Antibody substitutions against a Dehalobacter pyruvate kinase

A phenylalanine next to the end of the chain marks this site on pyruvate kinase from Dehalobacter. It lies in a tail beyond a helix, and the site extends along that helix to neighbouring strands.

Target sequence, possibly one domain of the enzyme: MNGVIDRFEGSVAVVEFDGNNRKNINLTDLPAGIKEGDIVVFNDGKWQLDQNQTARLKAEIDILARDVFE

Starting antibody Fv: VH: EVQLVESGGGLVKPGGSLRLSCAASGFNLYYSLIHWVRQTPEKRLEWVATIIILEDKKYFPDSVKGRFTISRDNAKNSLYLQMNSLRAEDTAVYYCARTTGISVGGETHLSEVWGQGTTVTVSS VL: DIVMTQTPLSLSVTPGQPASISCKSSQRLLDSSGKDKLNWYLQKPGQSPQLLIYYVSKRASGVPDRFSGSGSGTDFTLKISRVEAEDVGVYYCMQGGANSLTFGGGTKVEIK

Computed backbone of the complex, before any changes:
């Protein structure tokens, strides 16, 4: 199950799952350099950045917006 | 299931302000285009605003630019349309809508969901 | 600024008969990939608009195949091969390819 970094609040990131399921995850449990909008997955007891899915979703939104506003 | 619910409409005098809400559920807000579209009493549809959440990019037509802004409430999974310096021609039903796309086999498949609307009346 | 002009303003159609709606843009609608960004929407009585057709001719999920879109450049057409009672409402075209979203004025479809 993938989570999206929604925002940062102090020492935690609020991570959204399935659109309405949010959990607070300590920043120390997340990969370094994590940003809002990044996709994270829980594998082998740790959170990892899903770079491929993050890049794919960003590319899809760019296609939707590109010719309307650029 | 994907839902959008608008709220905050009402009666306001010209020159006044009003803040509309678009409450989202059932989807990942960061990977969506969210639009505000209004429908006038004459049943014309007019684009009012678009936000790309992921990039924090906001777009407005000249008719509302400088008077309307969009903000996001991180805690409530909601977008707000702040409408200032309201005029009689801003009277409309205001909808929020979400557009998403998925590429399958080199072909883009669009999906779009609209809320039920909230009514704004600008009148003396 | 793009102007989208729909004709006719209204149609009264016998059930089971075809209907055709025209949408003309004041300029070409091509995106960077050479596709026209022209959508069609239906607003049924008492409901919000819903997407029917995108990129001129692609049907949205759940839209019956009696709806078809065609056209290119500045001239676009929505056809309903056999109008049914649930097709009643106002149809709008919309362009999305010139730094804005612009709707046509709408075409009201009724059953007579």
């Amino acid at each position: 199950m993938n989570g999206v970094i929604d925002r940062f609040e102090g020492s935690v990131a609020v991570v959204e799952f399935d659109g309405n399921n949010r959990k607070n995850i300590n920043l120390t449990d997340l990969p370094a350099g994590i940003k809002e909008g990044d996709i994270v997955v829980f594998n082998d007891g740790k959170w990892q950045l899903d770079q491929n899915q993050t890049a794919r979703l960003k590319a899809e939104i760019d296609i939707l917006a590109r010719d309307v506003f650029e | 299931e994907v839902q959008l619910v608008e709220s905050g409409g009402g009666l306001v005098k010209p020159g006044g302000s009003l803040r509309l809400s678009c409450a989202a559920s059932g989807f990942n807000l960061y990977y969506s285009l969210i639009h505000w579209v209004r429908q006038t009493p004459e049943k014309r549809l007019e684009w009012v605003a678009t936000i790309i959440i992921l990039e924090d990019k906001k777009y407005f037509p000249d008719s509302v630019k400088g008077r309307f802004t969009i903000s996001r409430d991180n805690a409530k999974n909601s977008l707000y349309l702040q409408m200032n310096s309201l005029r009689a021609e801003d009277t409309a039903v205001y909808y929020c809508a979400r557009t998403t796309g998925i590429s399958v086999g080199g072909e883009t498949h669009l999906s779009e969901v609209w809320g039920q609307g909230t009514t704004v009346t600008v009148s003396s | 600024d793009i102007v989208m002009t729909q004709t006719p303003l209204s149609l009264s159609v016998t059930p089971g008969q075809p209907a055709s709606i025209s949408c003309k843009s004041s300029q070409r609608l091509l995106d960077s990939s050479g596709k026209d960004k022209l959508n069609w929407y239906l607003q049924k009585p008492g409901q919000s608009p819903q997407l029917l057709i995108y990129y001129v001719s692609k049907r949205a999920s759940g839209v019956p195949d009696r709806f078809s879109g065609s056209g290119s450049g500045t001239d676009f057409t929505l056809k309903i091969s056999r109008v049914e009672a649930e097709d009643v409402g106002v149809y709008y075209c919309m362009q999305g390819g010139a730094n804005s979203l612009t709707f046509g004025g709408g075409t009201k479809v009724e059953i007579k």

Numbering is sequential along each chain. Antibody residues are marked VH or VL, and all others are the target's. Every structure and binding change here is computed rather than measured.

At the start, VH N28, VH Y30 and VH Y31 cover the strands around V4, while VH L33 meets the helix at L64. VH W47, VH T50 and VH Y59 surround F69, and the VL loops hold the rest of the tail. Each round begins from the running best, and only substitutions that bring a predicted gain carry forward.

1. Problem: What does VH Y30H + Y31R + T50N + S103T do, across all three VH CDRs? Solution: It gives a predicted loss. VH Y30 and VH Y31 normally cover V4 and hydrogen-bond to the strands, VH T50 meets F69, and VH S103 grazes E60. The variant cannot be placed reliably; losing the tyrosines is a plausible but unisolated cause.

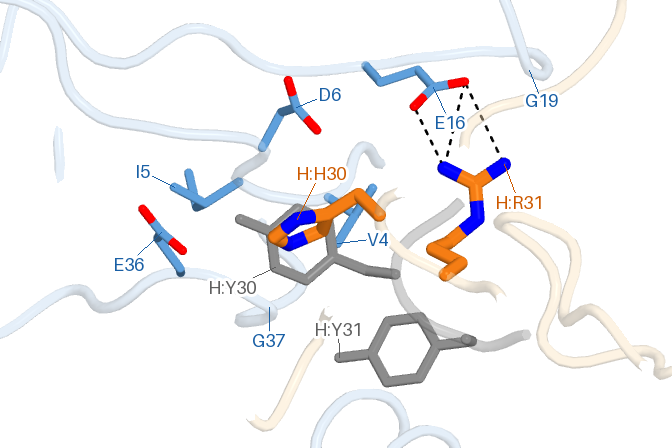
VH Y31R + Y30H near target V4, D6 and G37, with old side chains gray, new ones orange and target residues blue. Dashes in these pictures mark polar contacts in a single prediction; some don't hold up in repeat predictions, and the text doesn't count them.

2. Problem: How does VH E55N + S103V, in CDR-H2 and CDR-H3, fare? Solution: Predicted binding is about the same. VH N55 removes a negative charge beside D62 but makes no lasting contact. VH V103 rests against E60 and adds a backbone hydrogen bond to it. These apparently helpful changes do not explain the flat result.

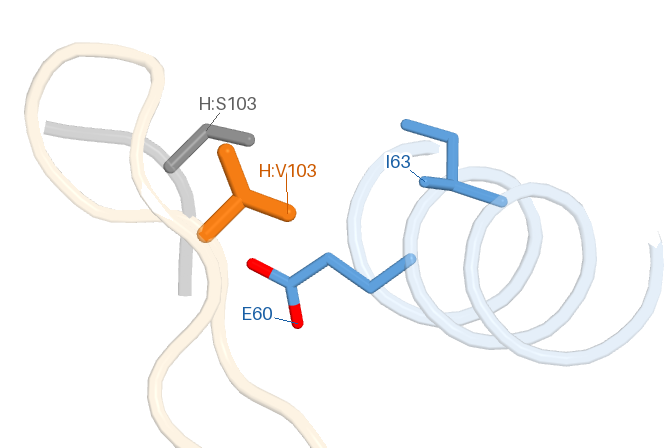
VH S103V beside target E60 and I63.

3. Problem: What follows from VH L33V + E55R + Y59I + I102D? Solution: The modelled interface holds level. The smaller VH V33 and VH I59 still reach L64 and F69, respectively, and VH position 102 still only brushes E60. VH R55 turns repulsion from D62 into a salt bridge, but VL N99 loses its backbone hydrogen bond with V68, so the effects may cancel.

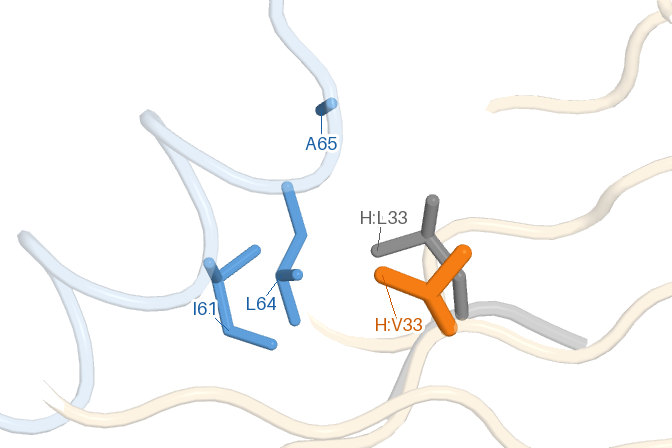
VH L33V beside target I61, L64 and A65.

4. Problem: What happens with VH F27P + N28W and VL S32E + A98W? Solution: There is no clear predicted change. VH W28 spreads from V4 onto N2 and I39, while VH Y30 leaves V4 and VH Y31 leaves I39, suggesting a mere exchange of packing. VL E32 gives up the serine's hydrogen bonds to R66 and D67. The other two positions stay peripheral.

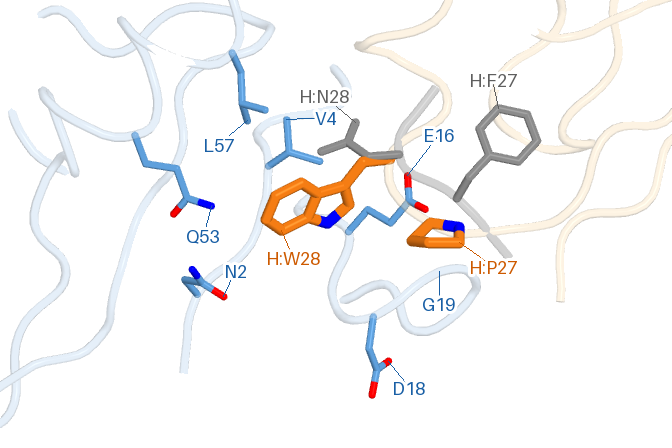
VH N28W + F27P near target N2, V4, E16 and G19.

5. Problem: How does VH Y31V + L54D + I102N compare? Solution: It is predicted to impair binding. In the running best, VH Y31 spans V4, I39, L57 and K58, VH L54 leans on K58, and VH I102 skims E60. The new contacts are uncertain, but valine probably cannot bridge strand and helix as tyrosine does.

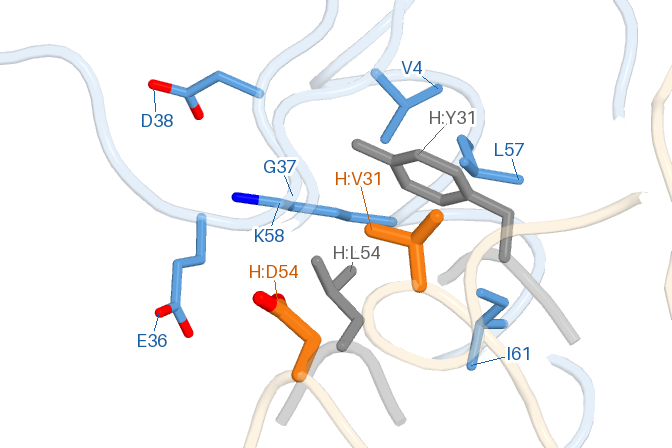
VH Y31V + L54D near target G37, L57, K58 and I61.

6. Problem: What comes of VH Y30T + Y59W + G101A and VL L101I? Solution: Predicted binding stays level. VH T30 loses the tyrosine's hydrogen bonds and most of its packing. VH W59 keeps contact with F69, VL I101 gains it, and VH A101 settles against L64. Extra nonpolar contact on the helix and tail may offset the loss on the strands.

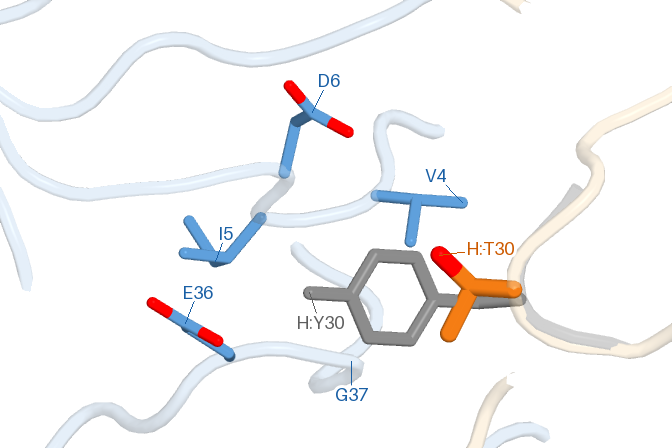
VH Y30T near target V4, D6, E36 and G37.

7. Problem: What do VH T99L in CDR-H3 and VL D31T in CDR-L1 do? Solution: They are neutral in the prediction. VH L99 loses the threonine's faint contact with L64. VL T31 removes a like charge beside D67 but also draws away from it, so little seems to be won.

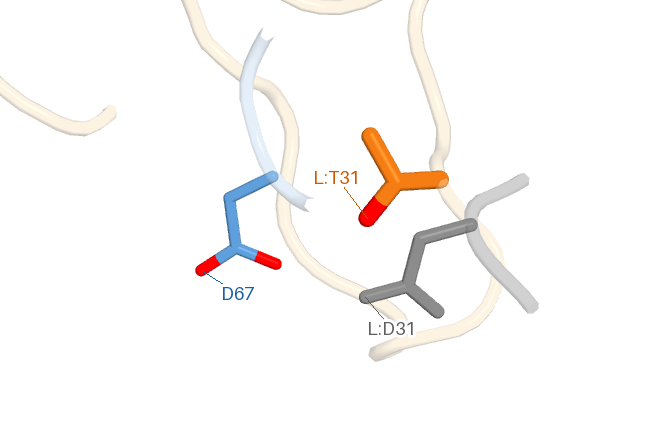
VL D31T beside target D67.

8. Problem: What results from VH S32R + L33N + G101F and VL G96N? Solution: The modelled interface deteriorates. VH L33 ordinarily sits against L64, while the other three positions lightly touch the helix or tail. No dependable placement emerges. Polar asparagine may suit L64 poorly, and the larger side chains may crowd the helix.

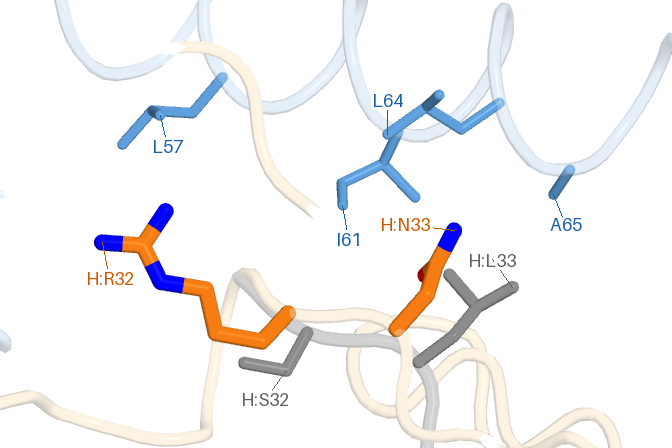
VH L33N + S32R near target L57, I61 and L64.

9. Problem: How do VH Y31M + T50P and VL S32R fare? Solution: The result is a predicted loss, with the variant's position unresolved. Methionine lacks the hydroxyl with which VH Y31 can bond to the G37 backbone. The VH T50 contact with F69 and the VL S32 bonds to R66 and D67 are also at risk, so any of the three could be responsible.

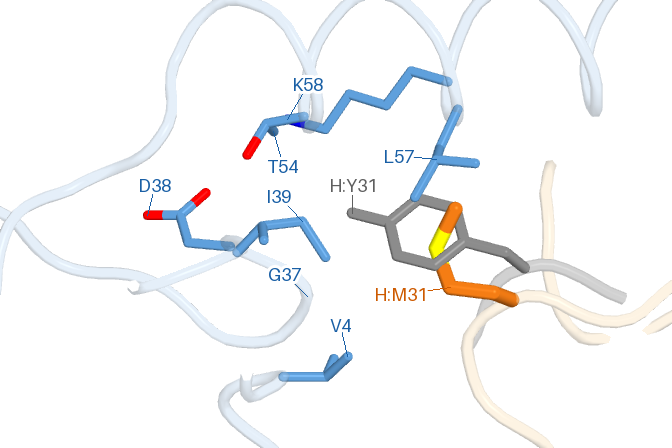
VH Y31M, overlaid on the earlier design's pose, near target G37, I39 and L57.

10. Problem: What is the effect of VH N28D + L33D + L110N and VL G96R? Solution: A large predicted loss follows. Beforehand, VH N28 meets V4, VH L33 and more faintly VH L110 meet L64, and VL G96 borders the tail. The new arrangement is unknown, but putting charge against nonpolar V4 and L64 is probably costly.

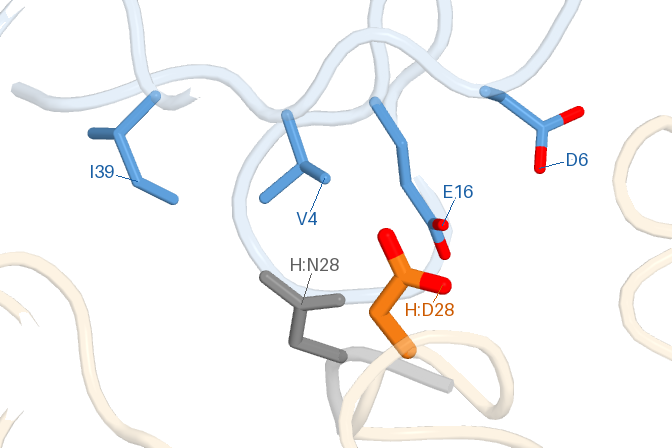
VH N28D, overlaid on the earlier design's pose, near target V4, D6 and E16.

11. Problem: What does VL K37S + G97D, in CDR-L1 and CDR-L3, do? Solution: It is predicted to impair binding. VL K37 originally lies against D67, with VL G97 just in reach. The variant has no trustworthy fit, but removing a positive charge and adding a negative one beside this aspartate is likely unfavorable.

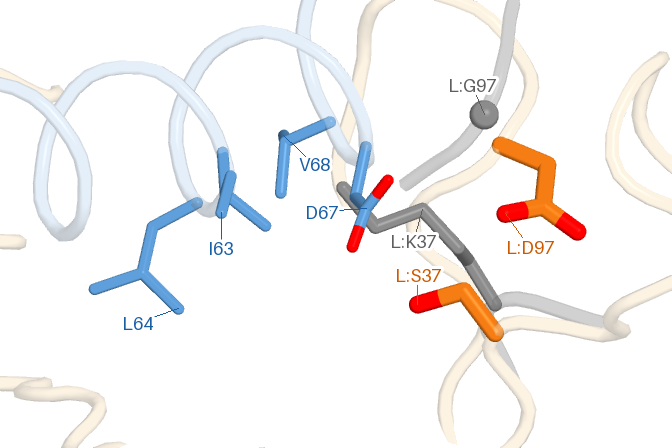
VL K37S + G97D near target L64, D67 and V68.

12. Problem: What about VL D31T + G97A, in the same loops? Solution: Modelled binding is essentially unchanged. VL T31 contacts D67 without repulsion, and VL A97 grazes D67 and V68. VL S33 gains a hydrogen bond to D67 as VL K37 loses touch with it, apparently an even trade.

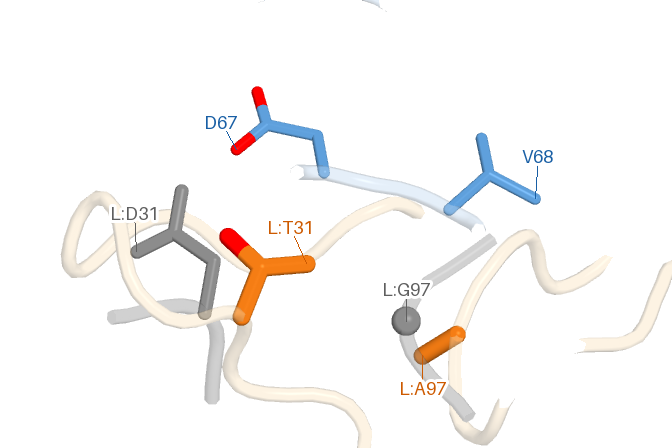
VL D31T + G97A beside target D67 and V68.

13. Problem: What follows from VH I53R + L54I + V104Y and VL G96K? Solution: The modelled interface improves, and this variant replaces the starting design as the running best. VH R53 forms a salt bridge with D6, where isoleucine has no stable contact. VL K96 pairs with D67 and lies against V68, both of which glycine only skims. VH position 54 shifts from K58 to I61, and VH position 104 remains disengaged. Charge pairing plausibly helps, though no substitution is isolated.

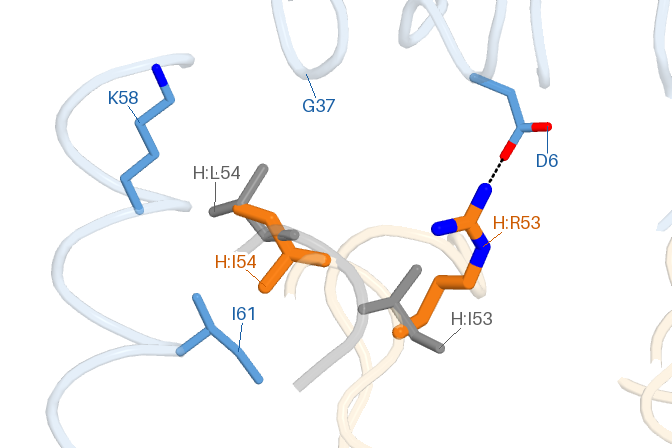
VH L54I + I53R near target D6, G37, K58 and I61.

14. Problem: How do VH Y30W in CDR-H1 and VL K35H in CDR-L1 compare? Solution: They give a predicted gain and join the running best. VH W30 covers V4, D6, E36 and G37 as tyrosine does, but hydrogen-bonds to D6 in place of a backbone bond to E16. Nearby, VH L33 gains contact with I61 and VH I54 with G37. VL position 35 has no steady contact either way, so the broader ring is the likelier, though unproven, cause.

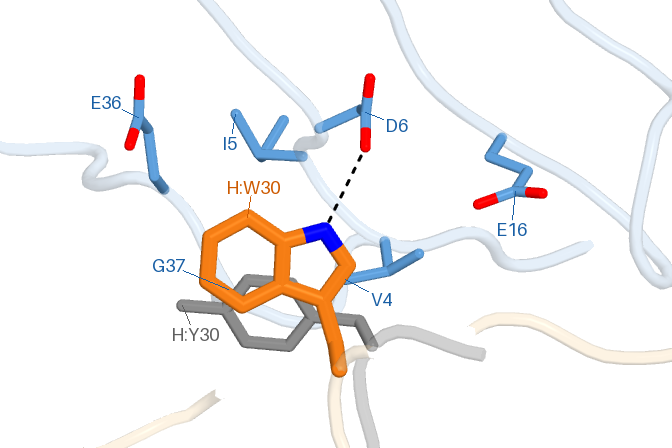
VH Y30W near target V4, D6, E36 and G37.

15. Problem: What happens with VH W30Y + G101P + S103E and VL K96E? Solution: The modelled interface deteriorates sharply, leaving the new contacts undefined. In the running best, VH S103 makes a backbone bond to E60 and VL K96 touches V68, next to D67, so both glutamates may meet repulsion. Giving up tryptophan on the strands and adding proline near L64 could also contribute.

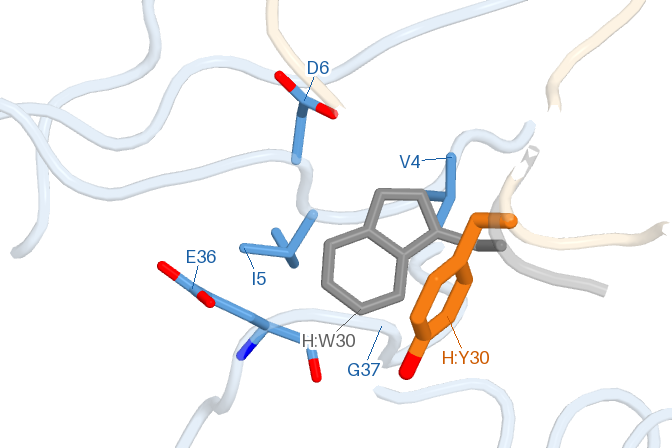
VH W30Y, overlaid on the earlier design's pose, near target V4, D6 and E36.

16. Problem: What comes of VH G26N + W30V + Y31V and VL N99V? Solution: They are predicted to impair binding greatly. The valines replace both rings around G37 and an asparagine bonded to V68 and E70, while VH G26 only borders G19 and N20. With no reliable structure, lost aromatic coverage is a reasonable guess at the cause.

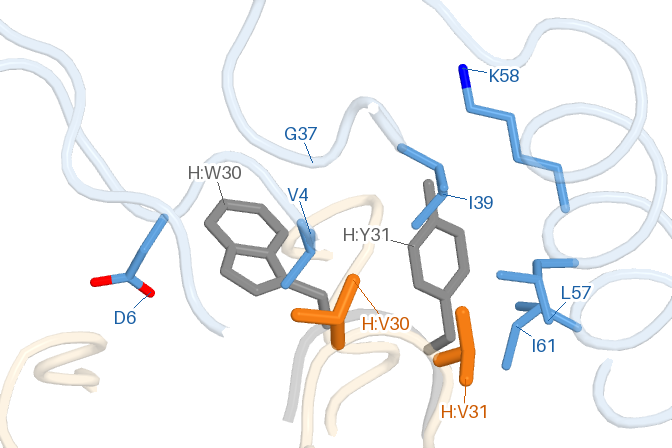
VH Y31V + W30V, overlaid on the earlier design's pose, near target V4, G37, I39 and L57.

17. Problem: What do VH L29S + S103V and VL N99G do? Solution: They are predicted to improve binding and enter the running best. VH V103 keeps the backbone bond to E60 and adds packing, while VH position 29 stays disengaged. VL G99 releases E70 but keeps its backbone bond with V68, and VL S100 forms another. VL S33 also bonds to R66. Because VH S103V is part of neutral round 2, its partners or the changed background probably matter; glycine may let CDR-L3 fit the tail more closely.

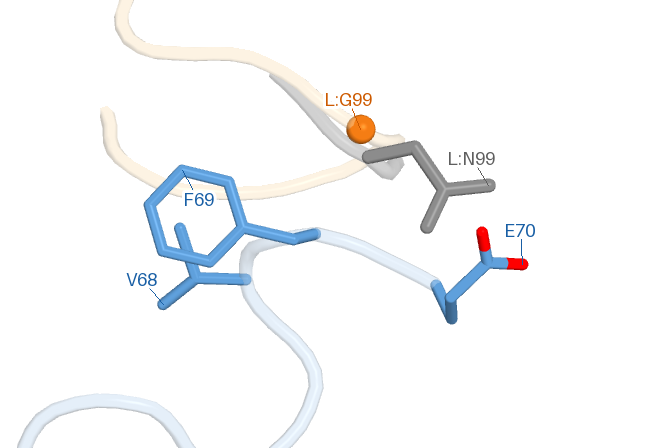
VL N99G beside target V68, F69 and E70.

18. Problem: How does VH N28K + W30R + L33Y + G101Y fare? Solution: It brings a large predicted loss, and its placement is uncertain. Charged side chains replace VH N28 and VH W30 over V4, while tyrosines replace VH L33 against I61 and L64 and tiny VH G101 nearby. Lost strand packing and crowding at the helix are both possible.

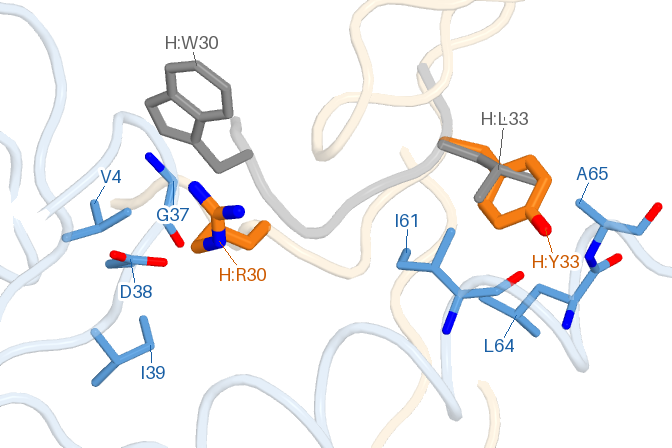
VH W30R + L33Y, overlaid on the earlier design's pose, near target V4, G37, I61 and L64.

The overall best comes from round 17 and shows a large predicted gain over the start, with a confidently modelled interface. It carries VH L29S + Y30W + I53R + L54I + S103V + V104Y and VL K35H + G96K + N99G.

Final design: VH: EVQLVESGGGLVKPGGSLRLSCAASGFNSWYSLIHWVRQTPEKRLEWVATIIRIEDKKYFPDSVKGRFTISRDNAKNSLYLQMNSLRAEDTAVYYCARTTGIVYGGETHLSEVWGQGTTVTVSS VL: DIVMTQTPLSLSVTPGQPASISCKSSQRLLDSSGHDKLNWYLQKPGQSPQLLIYYVSKRASGVPDRFSGSGSGTDFTLKISRVEAEDVGVYYCMQKGAGSLTFGGGTKVEIK

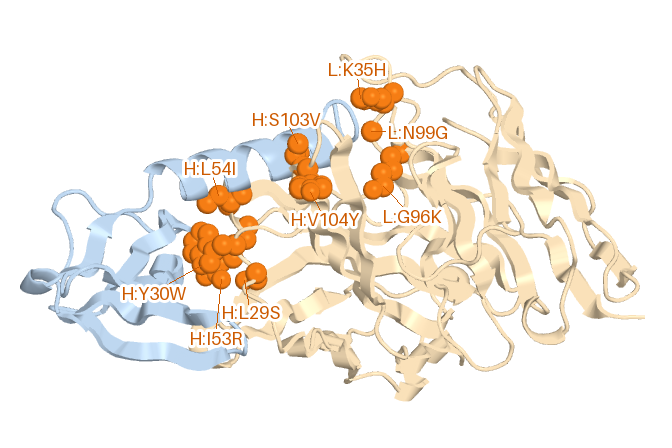
The whole final complex, with the target pale blue, the antibody pale orange and side chains that differ from the start as orange spheres.

On the strands, the predictions favor aromatic rings that also hydrogen-bond: VH W30 over V4, D6, E36 and G37, and VH Y31 reaching from G37 and I39 to the helix. Beside them, positive VH R53 pairs with D6. Along the helix they favor medium-sized nonpolar side chains, with VH L33, VH I54 and VH L110 covering I61 and L64, and VH V103 beside E60.

At the tail, they favor a largely aromatic and nonpolar enclosure for F69, made of VH W47, VH T50, VH Y59 and VL L101. VL K37 and VL K96 lie against V68 near acidic D67, VL S32 and VL S33 supply hydrogen bonds, and the backbone of VL G99 and VL S100 pairs with V68.

The predictions disfavor sets that replace VH Y31, make VH position 33 polar or bulky, put a large ring at VH position 101, or place acids at VL positions 96 and 97. Removing the like charge at VH E55 or VL D31 brings no clear predicted gain. Every round combines substitutions, so these preferences for single positions remain inferences.